Researcher: The target is a cysteine-rich CPCC domain-containing protein from Bacillales.

Target sequence: MKREKCPCCGFPTIEERGIFDICELCYWEDDGQDDPNANEVWGGPNGNYSLTEARKNFKEHLIMYRDRRNIEK

Starting minibinder sequence: SMREILLRRAEELYDRLAELIEKTEDDEATNILVDMLIMANKFIVKLKGEEIPSDSLSKMVRAMSYEDIEKMIDKMEEKADEIAQ

The two are predicted to dock like this:
Amino acid sequence: MKREKCPCCGFPTIEERGIFDICELCYWEDDGQDDPNANEVWGGPNGNYSLTEARKNFKEHLIMYRDRRNIEK
Amino acid sequence: SMREILLRRAEELYDRLAELIEKTEDDEATNILVDMLIMANKFIVKLKGEEIPSDSLSKMVRAMSYEDIEKMIDKMEEKADEIAQ
């Protein structure tokens, strides 16, 4: 089975885009956000993080965010 | 120190796995490489002393000794060698 790329970390860690799969590498929960709207904060399971901010956090800290609440699902 | 040695090995393995994932076409092999990348990442987080997430795999890594981590790195390096052939 081919896994799809997580929009945050870029690795094929999720089964299907846009169904709220949680990336095991960066912990982004994929609500379907992508490059056209990456700067927007959608406010769902990813809280106050835009995709752009999540990508920066992963690059710097190996996780999309530092808020424990988003990790513990 | 053992921690610093293992951290370097885990970081090198992570980079190697990331490169292999880009080059590998087989879906089954790619899935194995990604799973190993996830494990290497968790070792890096632990060895740096950063907060470990509460998911099942992260909890397992938190409980691993340095000897356990070393053995797993050895196994992952061997598997990566096999896939890279």

Modeller: All structures and binding outcomes here are computed predictions, not measurements.

Researcher: Does the binder mutation Tyr14→Met improve binding to the target?

Modeller: No, predicted binding is neither better nor worse. Tyr14, in the binder's first helix, only grazes the target's Phe11, Leu25 and Phe58, and methionine keeps just a light touch on Leu25. The tyrosine probably contributes little that could be lost. The parent sequence, our best so far, changes only when a trial improves on it, so Tyr14 stays.

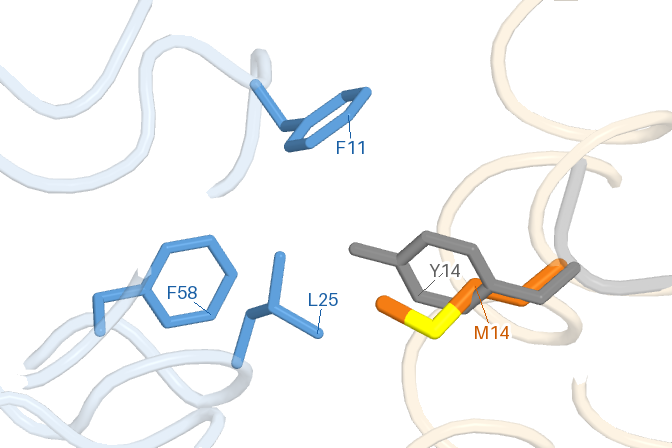
Tyr14→Met near the target's Phe11, Leu25 and Phe58, with the old side chain gray, the new one orange and target residues blue. Only one of the repeated predictions is pictured each time, with dashes for its possible hydrogen bonds; some don't hold up in repeat predictions, and the text doesn't count them.

Researcher: Would Leu37→Asn/Lys42→Phe help or hurt the interaction?

Modeller: It is predicted to hurt badly. In the parent's second helix, Leu37 rests against the target's Phe11 and Lys42 hydrogen-bonds to its Tyr27. The variant cannot be placed reliably on the target, so its contacts are unknown. Asparagine would put a polar group against an aromatic ring, and phenylalanine cannot make lysine's hydrogen bond. Either could be responsible.

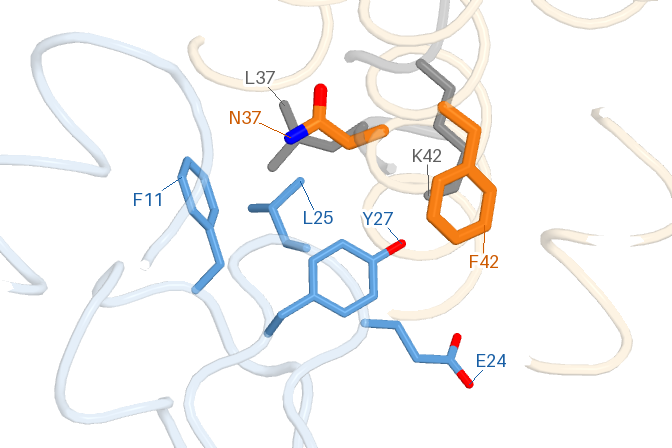
Leu37→Asn/Lys42→Phe with the target's Phe11, Glu24, Leu25 and Tyr27.

Researcher: Would you keep Asp55→Ser or drop it?

Modeller: Either way; modelled binding doesn't shift, so the parent stands. Asp55, in a binder loop, lies against the target's Tyr27 and hydrogen-bonds to it. Serine only brushes the target's Glu24, while the binder's Pro53 gains contact with target Tyr65. The aspartate's bond seems dispensable, or else compensated.

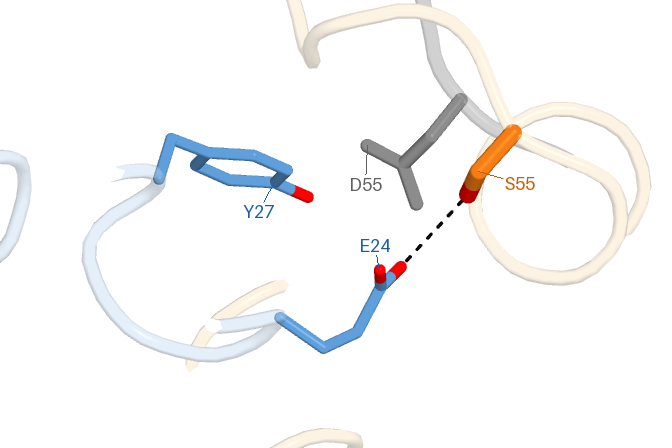
Asp55→Ser beside the target's Glu24 and Tyr27.

Researcher: Suppose Ser54→Thr were present. Would this become a poorer binder?

Modeller: No, it is predicted to be about as good as before. Ser54, in the same loop, has no lasting contact with the target. Threonine hydrogen-bonds to the backbone of the target's Asn70 and leans on its Glu72. Both lie near the chain's end, where flexibility may make contacts worth little.

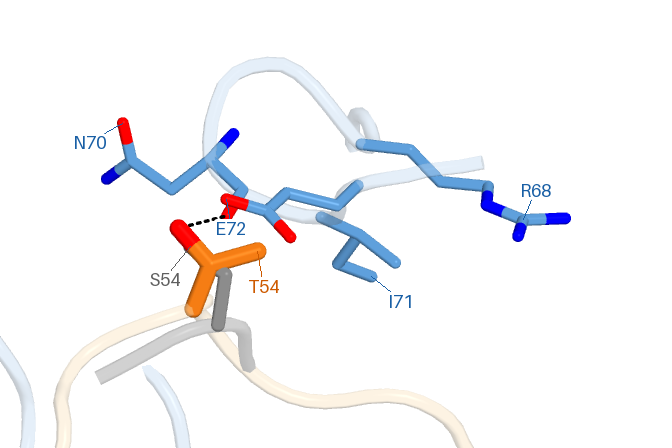
Ser54→Thr with the target's Arg68, Asn70, Ile71 and Glu72.

Researcher: Is Ile21→Val an improvement?

Modeller: No, computed binding stays level. Ile21, in the first helix, sits against the target's Phe11 and Pro12. Valine, a carbon shorter, holds on to Pro12 alone, which suggests a smaller hydrophobic side chain is enough here.

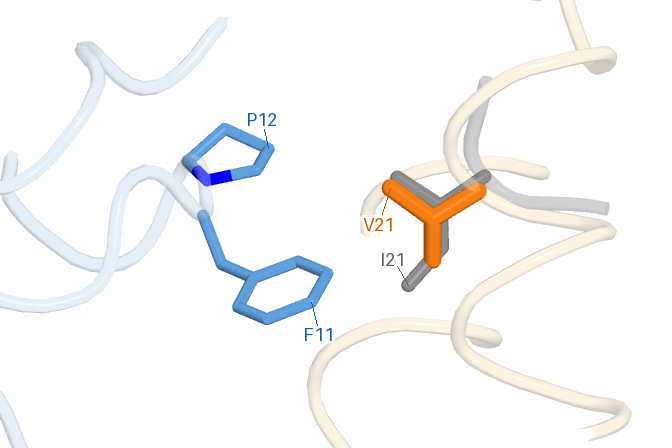
Ile21→Val next to the target's Phe11 and Pro12.

Researcher: Would Ile38→Asp/Asn41→Lys help or hurt?

Modeller: Hurt, by the prediction. Ile38, in the second helix, covers the target's Glu24 and Leu25. Aspartate still meets Leu25 but brings a negative charge close to Glu24. Lys41 keeps asparagine's contact with target Leu25, reaches Leu62 and hydrogen-bonds to both backbones. Meanwhile the binder's Asp35 loses its salt bridge to target Arg3 and also sits near Glu24, and the binder's Val34 leaves target Arg3 and Thr13. Repulsion and these losses plausibly outweigh the new bonds, though neither mutation is tested alone.

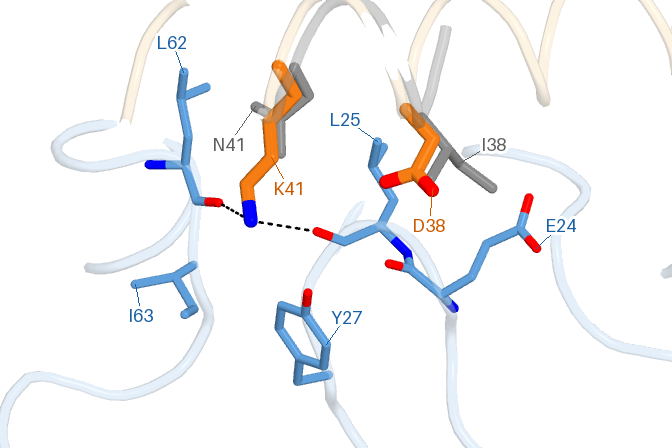
Ile38→Asp/Asn41→Lys among the target's Glu24, Leu25, Tyr27, Leu62 and Ile63.

Researcher: Should Tyr14→Gly be kept or dropped?

Modeller: It makes no real difference to predicted binding, so tyrosine remains. Glycine gives up the faint contacts with the target's Phe11, Leu25 and Phe58, while the binder's Asn41 gains a hydrogen bond to the Leu25 backbone. As with methionine, this suggests the tyrosine does little for the interface.

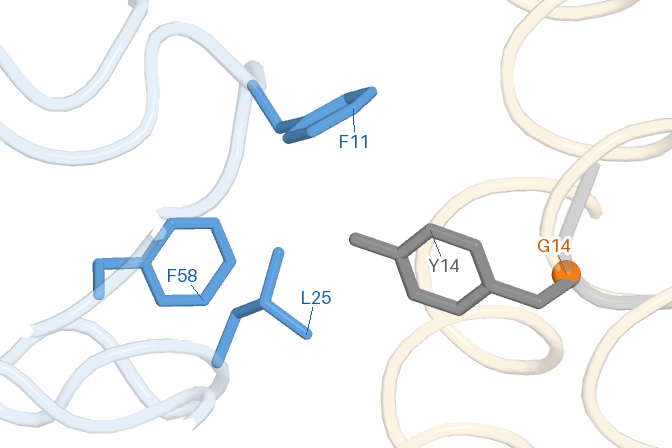
Tyr14→Gly with the target's Phe11, Leu25 and Phe58.

Researcher: With Ile21→Lys/Asp27→Ala, would the binder be poorer?

Modeller: Yes, far poorer in the prediction, with no dependable bound arrangement to inspect. In the parent, Ile21 meets the target's Phe11 and Pro12, and Asp27, in the second helix, lies against its Lys2. A charge on that hydrophobic patch could be costly where valine is tolerated, but removing the acid beside Lys2 may also matter.

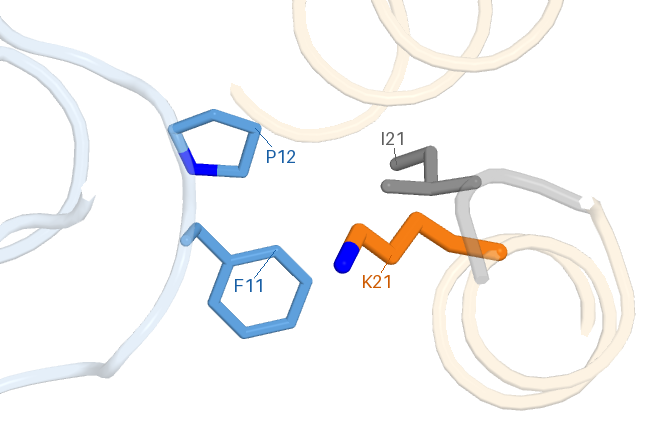
Ile21→Lys near the target's Phe11 and Pro12.

Researcher: Does Val45→Leu/Arg62→Lys represent an improvement?

Modeller: Yes, a large predicted improvement, and this variant becomes the parent sequence. Val45, in the second helix, skims the target's Leu62, and the longer leucine lightly touches its His61, Leu62 and Ile63. The binder's own position 62, in the third helix, makes no persistent contact as arginine or lysine. Leucine may fill the edge of the interface better, but such light contacts don't explain so large a gain, and neither mutation can be credited alone.

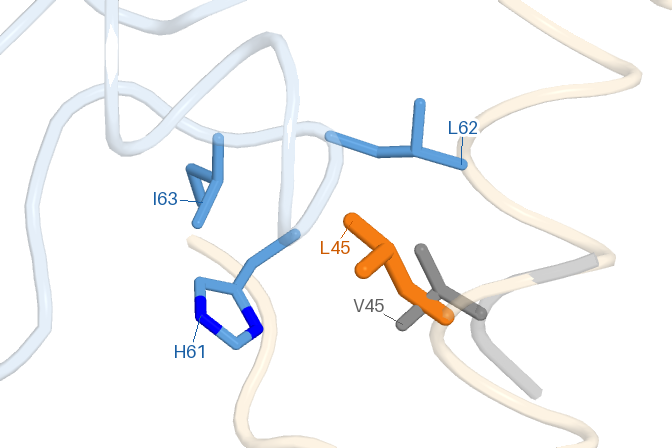
Val45→Leu beside the target's His61, Leu62 and Ile63.

Researcher: On that new parent, would Phe43→Ile help or hurt?

Modeller: Neither, really, as modelled. Position 43 is in the second helix, but neither side chain engages the target steadily, which probably explains why the swap matters so little.

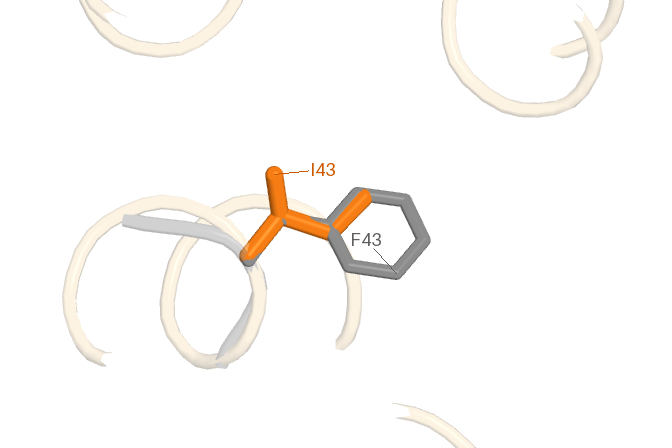
Phe43→Ile, with no target residue near enough to be drawn.

Researcher: Would you keep or drop Glu28→Asn?

Modeller: Either would do; expected binding holds steady, and so does the parent. Glu28, early in the second helix, has no stable partner on the target. Asparagine just reaches the target's Met1, apparently too lightly to count.

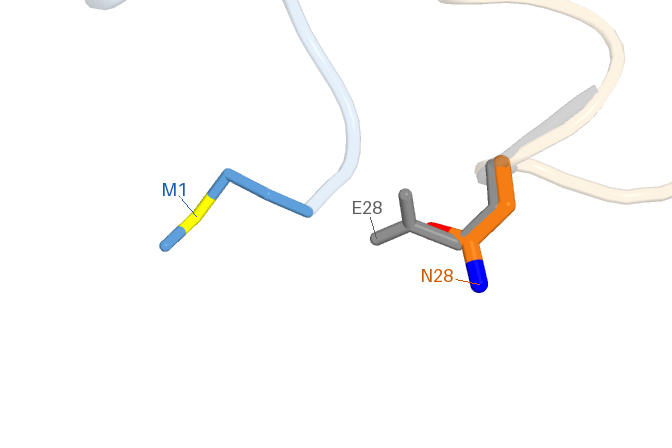
Glu28→Asn near the target's Met1.

Researcher: Suppose the binder carried Asp35→His/Leu37→Met. Would it bind less well?

Modeller: Yes, it is predicted to bind far less well. Asp35, in the second helix, forms a salt bridge with the target's Arg3, whereas histidine finds no steady contact. The binder's Asn31 also loses its hydrogen bonds and packing with Arg3. Met37 retains leucine's contact with target Phe11 but not Leu25, and the binder's Asp27 picks up target Met1. The loosened grip on Arg3 is a likely cause, though methionine may share the blame.

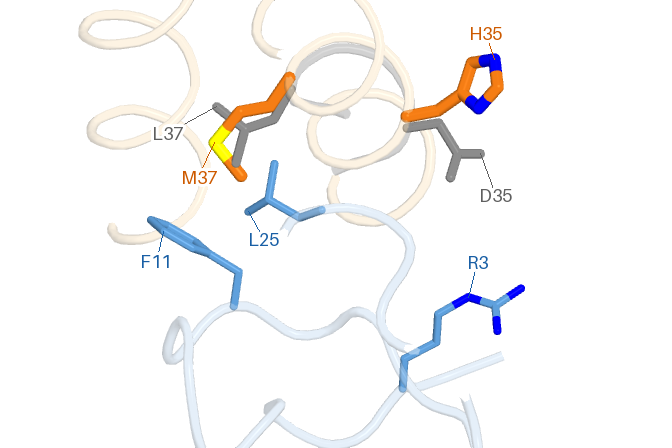
Asp35→His/Leu37→Met with the target's Arg3, Phe11 and Leu25.

Researcher: Does Tyr14→Trp improve binding?

Modeller: Yes, predicted binding improves, and Trp14 joins Leu45 and Lys62 in the parent sequence. Where tyrosine only grazes the target's Phe11, Leu25, Phe58 and Leu62, tryptophan settles against Phe11, Phe58 and Leu62. The binder's Asn41 gains contact with that leucine too. The larger ring system seems to span a gap to this hydrophobic patch. That fits the neutral results for methionine and glycine on the earlier parent, since neither makes firm contact there.

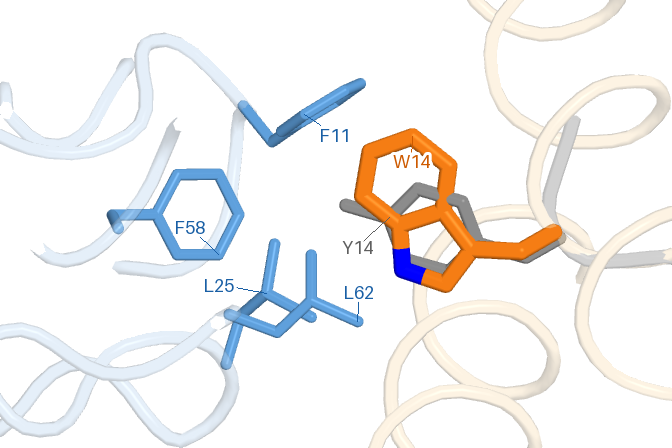
Tyr14→Trp among the target's Phe11, Leu25, Phe58 and Leu62.

Researcher: Would Asp35→Trp/Asp55→Phe help the interaction or hurt it?

Modeller: It is expected to hurt. Asp55 makes only slight contact with the target's Tyr27 in this parent, and phenylalanine lies against its Ile22, Glu24 and Tyr27. But Trp35 gives up the salt bridge to target Arg3 and finds no replacement. That arginine also loses its hydrogen bonds to the binder's Asn31 and its contact with Val34. The added loop packing probably cannot repay those losses, although the two mutations' effects aren't separated.

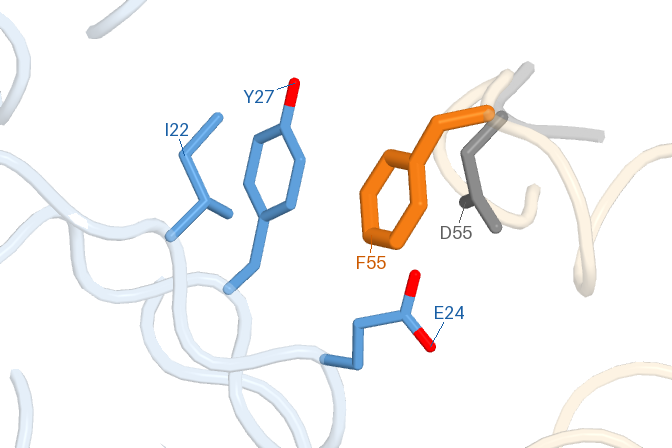
Asp55→Phe beside the target's Ile22, Glu24 and Tyr27.

Researcher: Is Asp55→Ser/Glu67→Gly one to keep or to drop?

Modeller: Either way; computed binding is about the same, so the parent stays. Serine trades a faint touch on the target's Tyr27 for a hydrogen bond to its Glu24. The binder's Lys42 gains packing and a salt bridge with Glu24, and its Pro53 meets target Tyr65. Position 67, in the fourth helix, has no steady target contact before or after. The contacts don't explain why these additions bring no benefit.

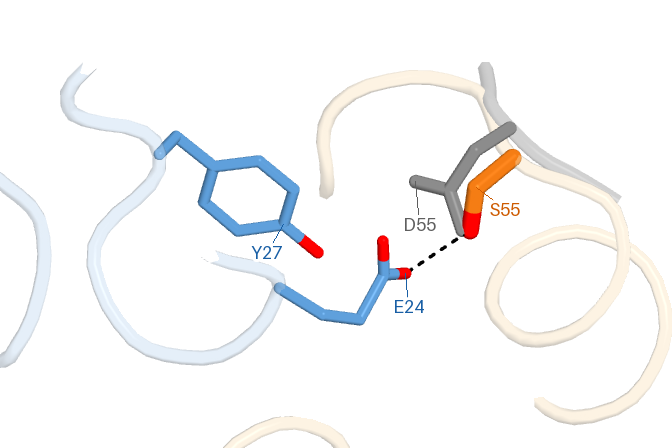
Asp55→Ser with the target's Glu24 and Tyr27.

Researcher: If Met39→Ile were present, would the binder be poorer?

Modeller: No, about as good as before, by the prediction. Neither methionine nor isoleucine at this second-helix position stays in contact with the target, so the interface presumably feels little change.

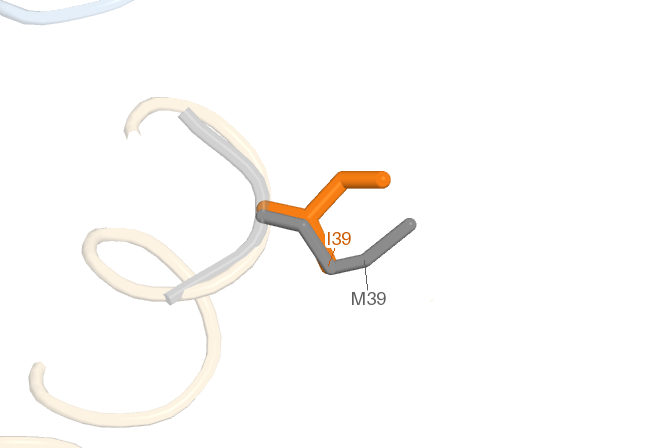
Met39→Ile, with no target residue close enough to show.

Researcher: Does Glu51→Gln represent an improvement?

Modeller: No, modelled binding is neither better nor worse. Glu51, in the binder's loop, forms a salt bridge with the target's Arg68. Neutral glutamine only brushes the target's Ile63, Tyr65 and Arg68. This bridge appears to add little, perhaps because water competes for both charges.

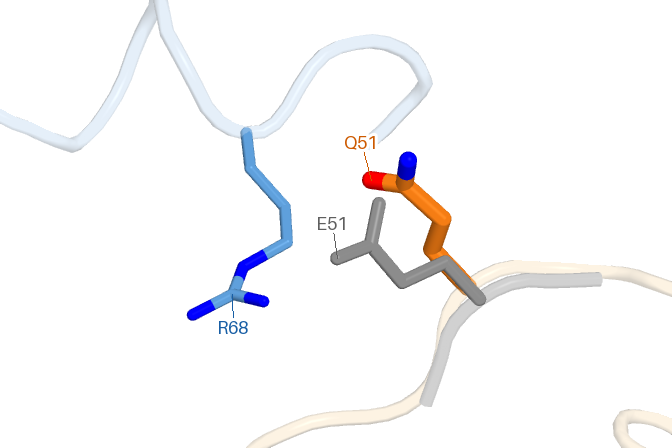
Glu51→Gln near the target's Arg68.

Researcher: Which design is best overall?

Modeller: The one carrying Tyr14→Trp/Val45→Leu/Arg62→Lys. It is predicted to bind far better than the starting design, and its interface is modelled with confidence.

Final sequence: SMREILLRRAEELWDRLAELIEKTEDDEATNILVDMLIMANKFILKLKGEEIPSDSLSKMVKAMSYEDIEKMIDKMEEKADEIAQ

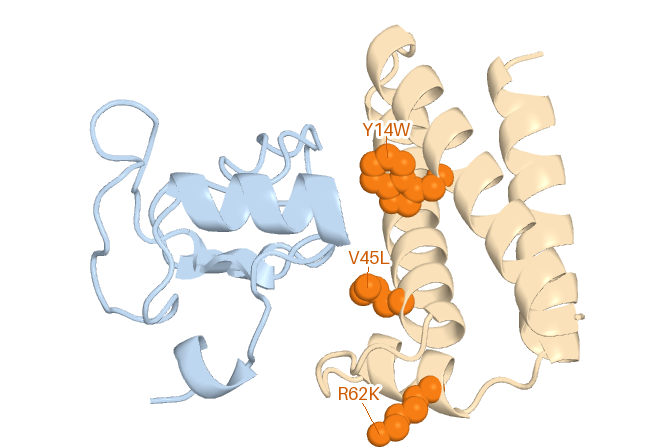
The whole final complex, with the target pale blue, the binder pale orange and the side chains that differ from the start as orange spheres.

Researcher: What does this target want from a binder?

Modeller: The predictions favor hydrophobic cover for the target's Phe11, Pro12, Leu25, Phe58 and Leu62. The binder supplies it through Trp14, Ala18 and Ile21 in the first helix and Val34, Leu37, Ile38 and Ile44 in the second. Position 14 benefits from tryptophan's large ring system, and position 21 accepts valine. The binder's Leu45 and Lys62 are favored as a pair, with their separate shares unknown.

They also favor polar partners for the target's Arg3: an acid at binder position 35 and a hydrogen-bonding Asn31. Every variant seen to lose that salt bridge fares worse, although each carries another mutation. Elsewhere, the binder's Asn41 bonds to the backbone of target Leu25 and Leu62, while its Lys42 and Ser58 bond to target Tyr27 and its Pro53 rests on that ring.

The paired mutations suggest avoiding charged or polar side chains at binder positions 21 and 37, an acid facing target Glu24, and the removal of the binder's Asp27, Asp35 or Lys42. The single mutations at binder positions 28, 39, 43, 51, 54 and 55 leave predicted binding about the same, even when they add contacts.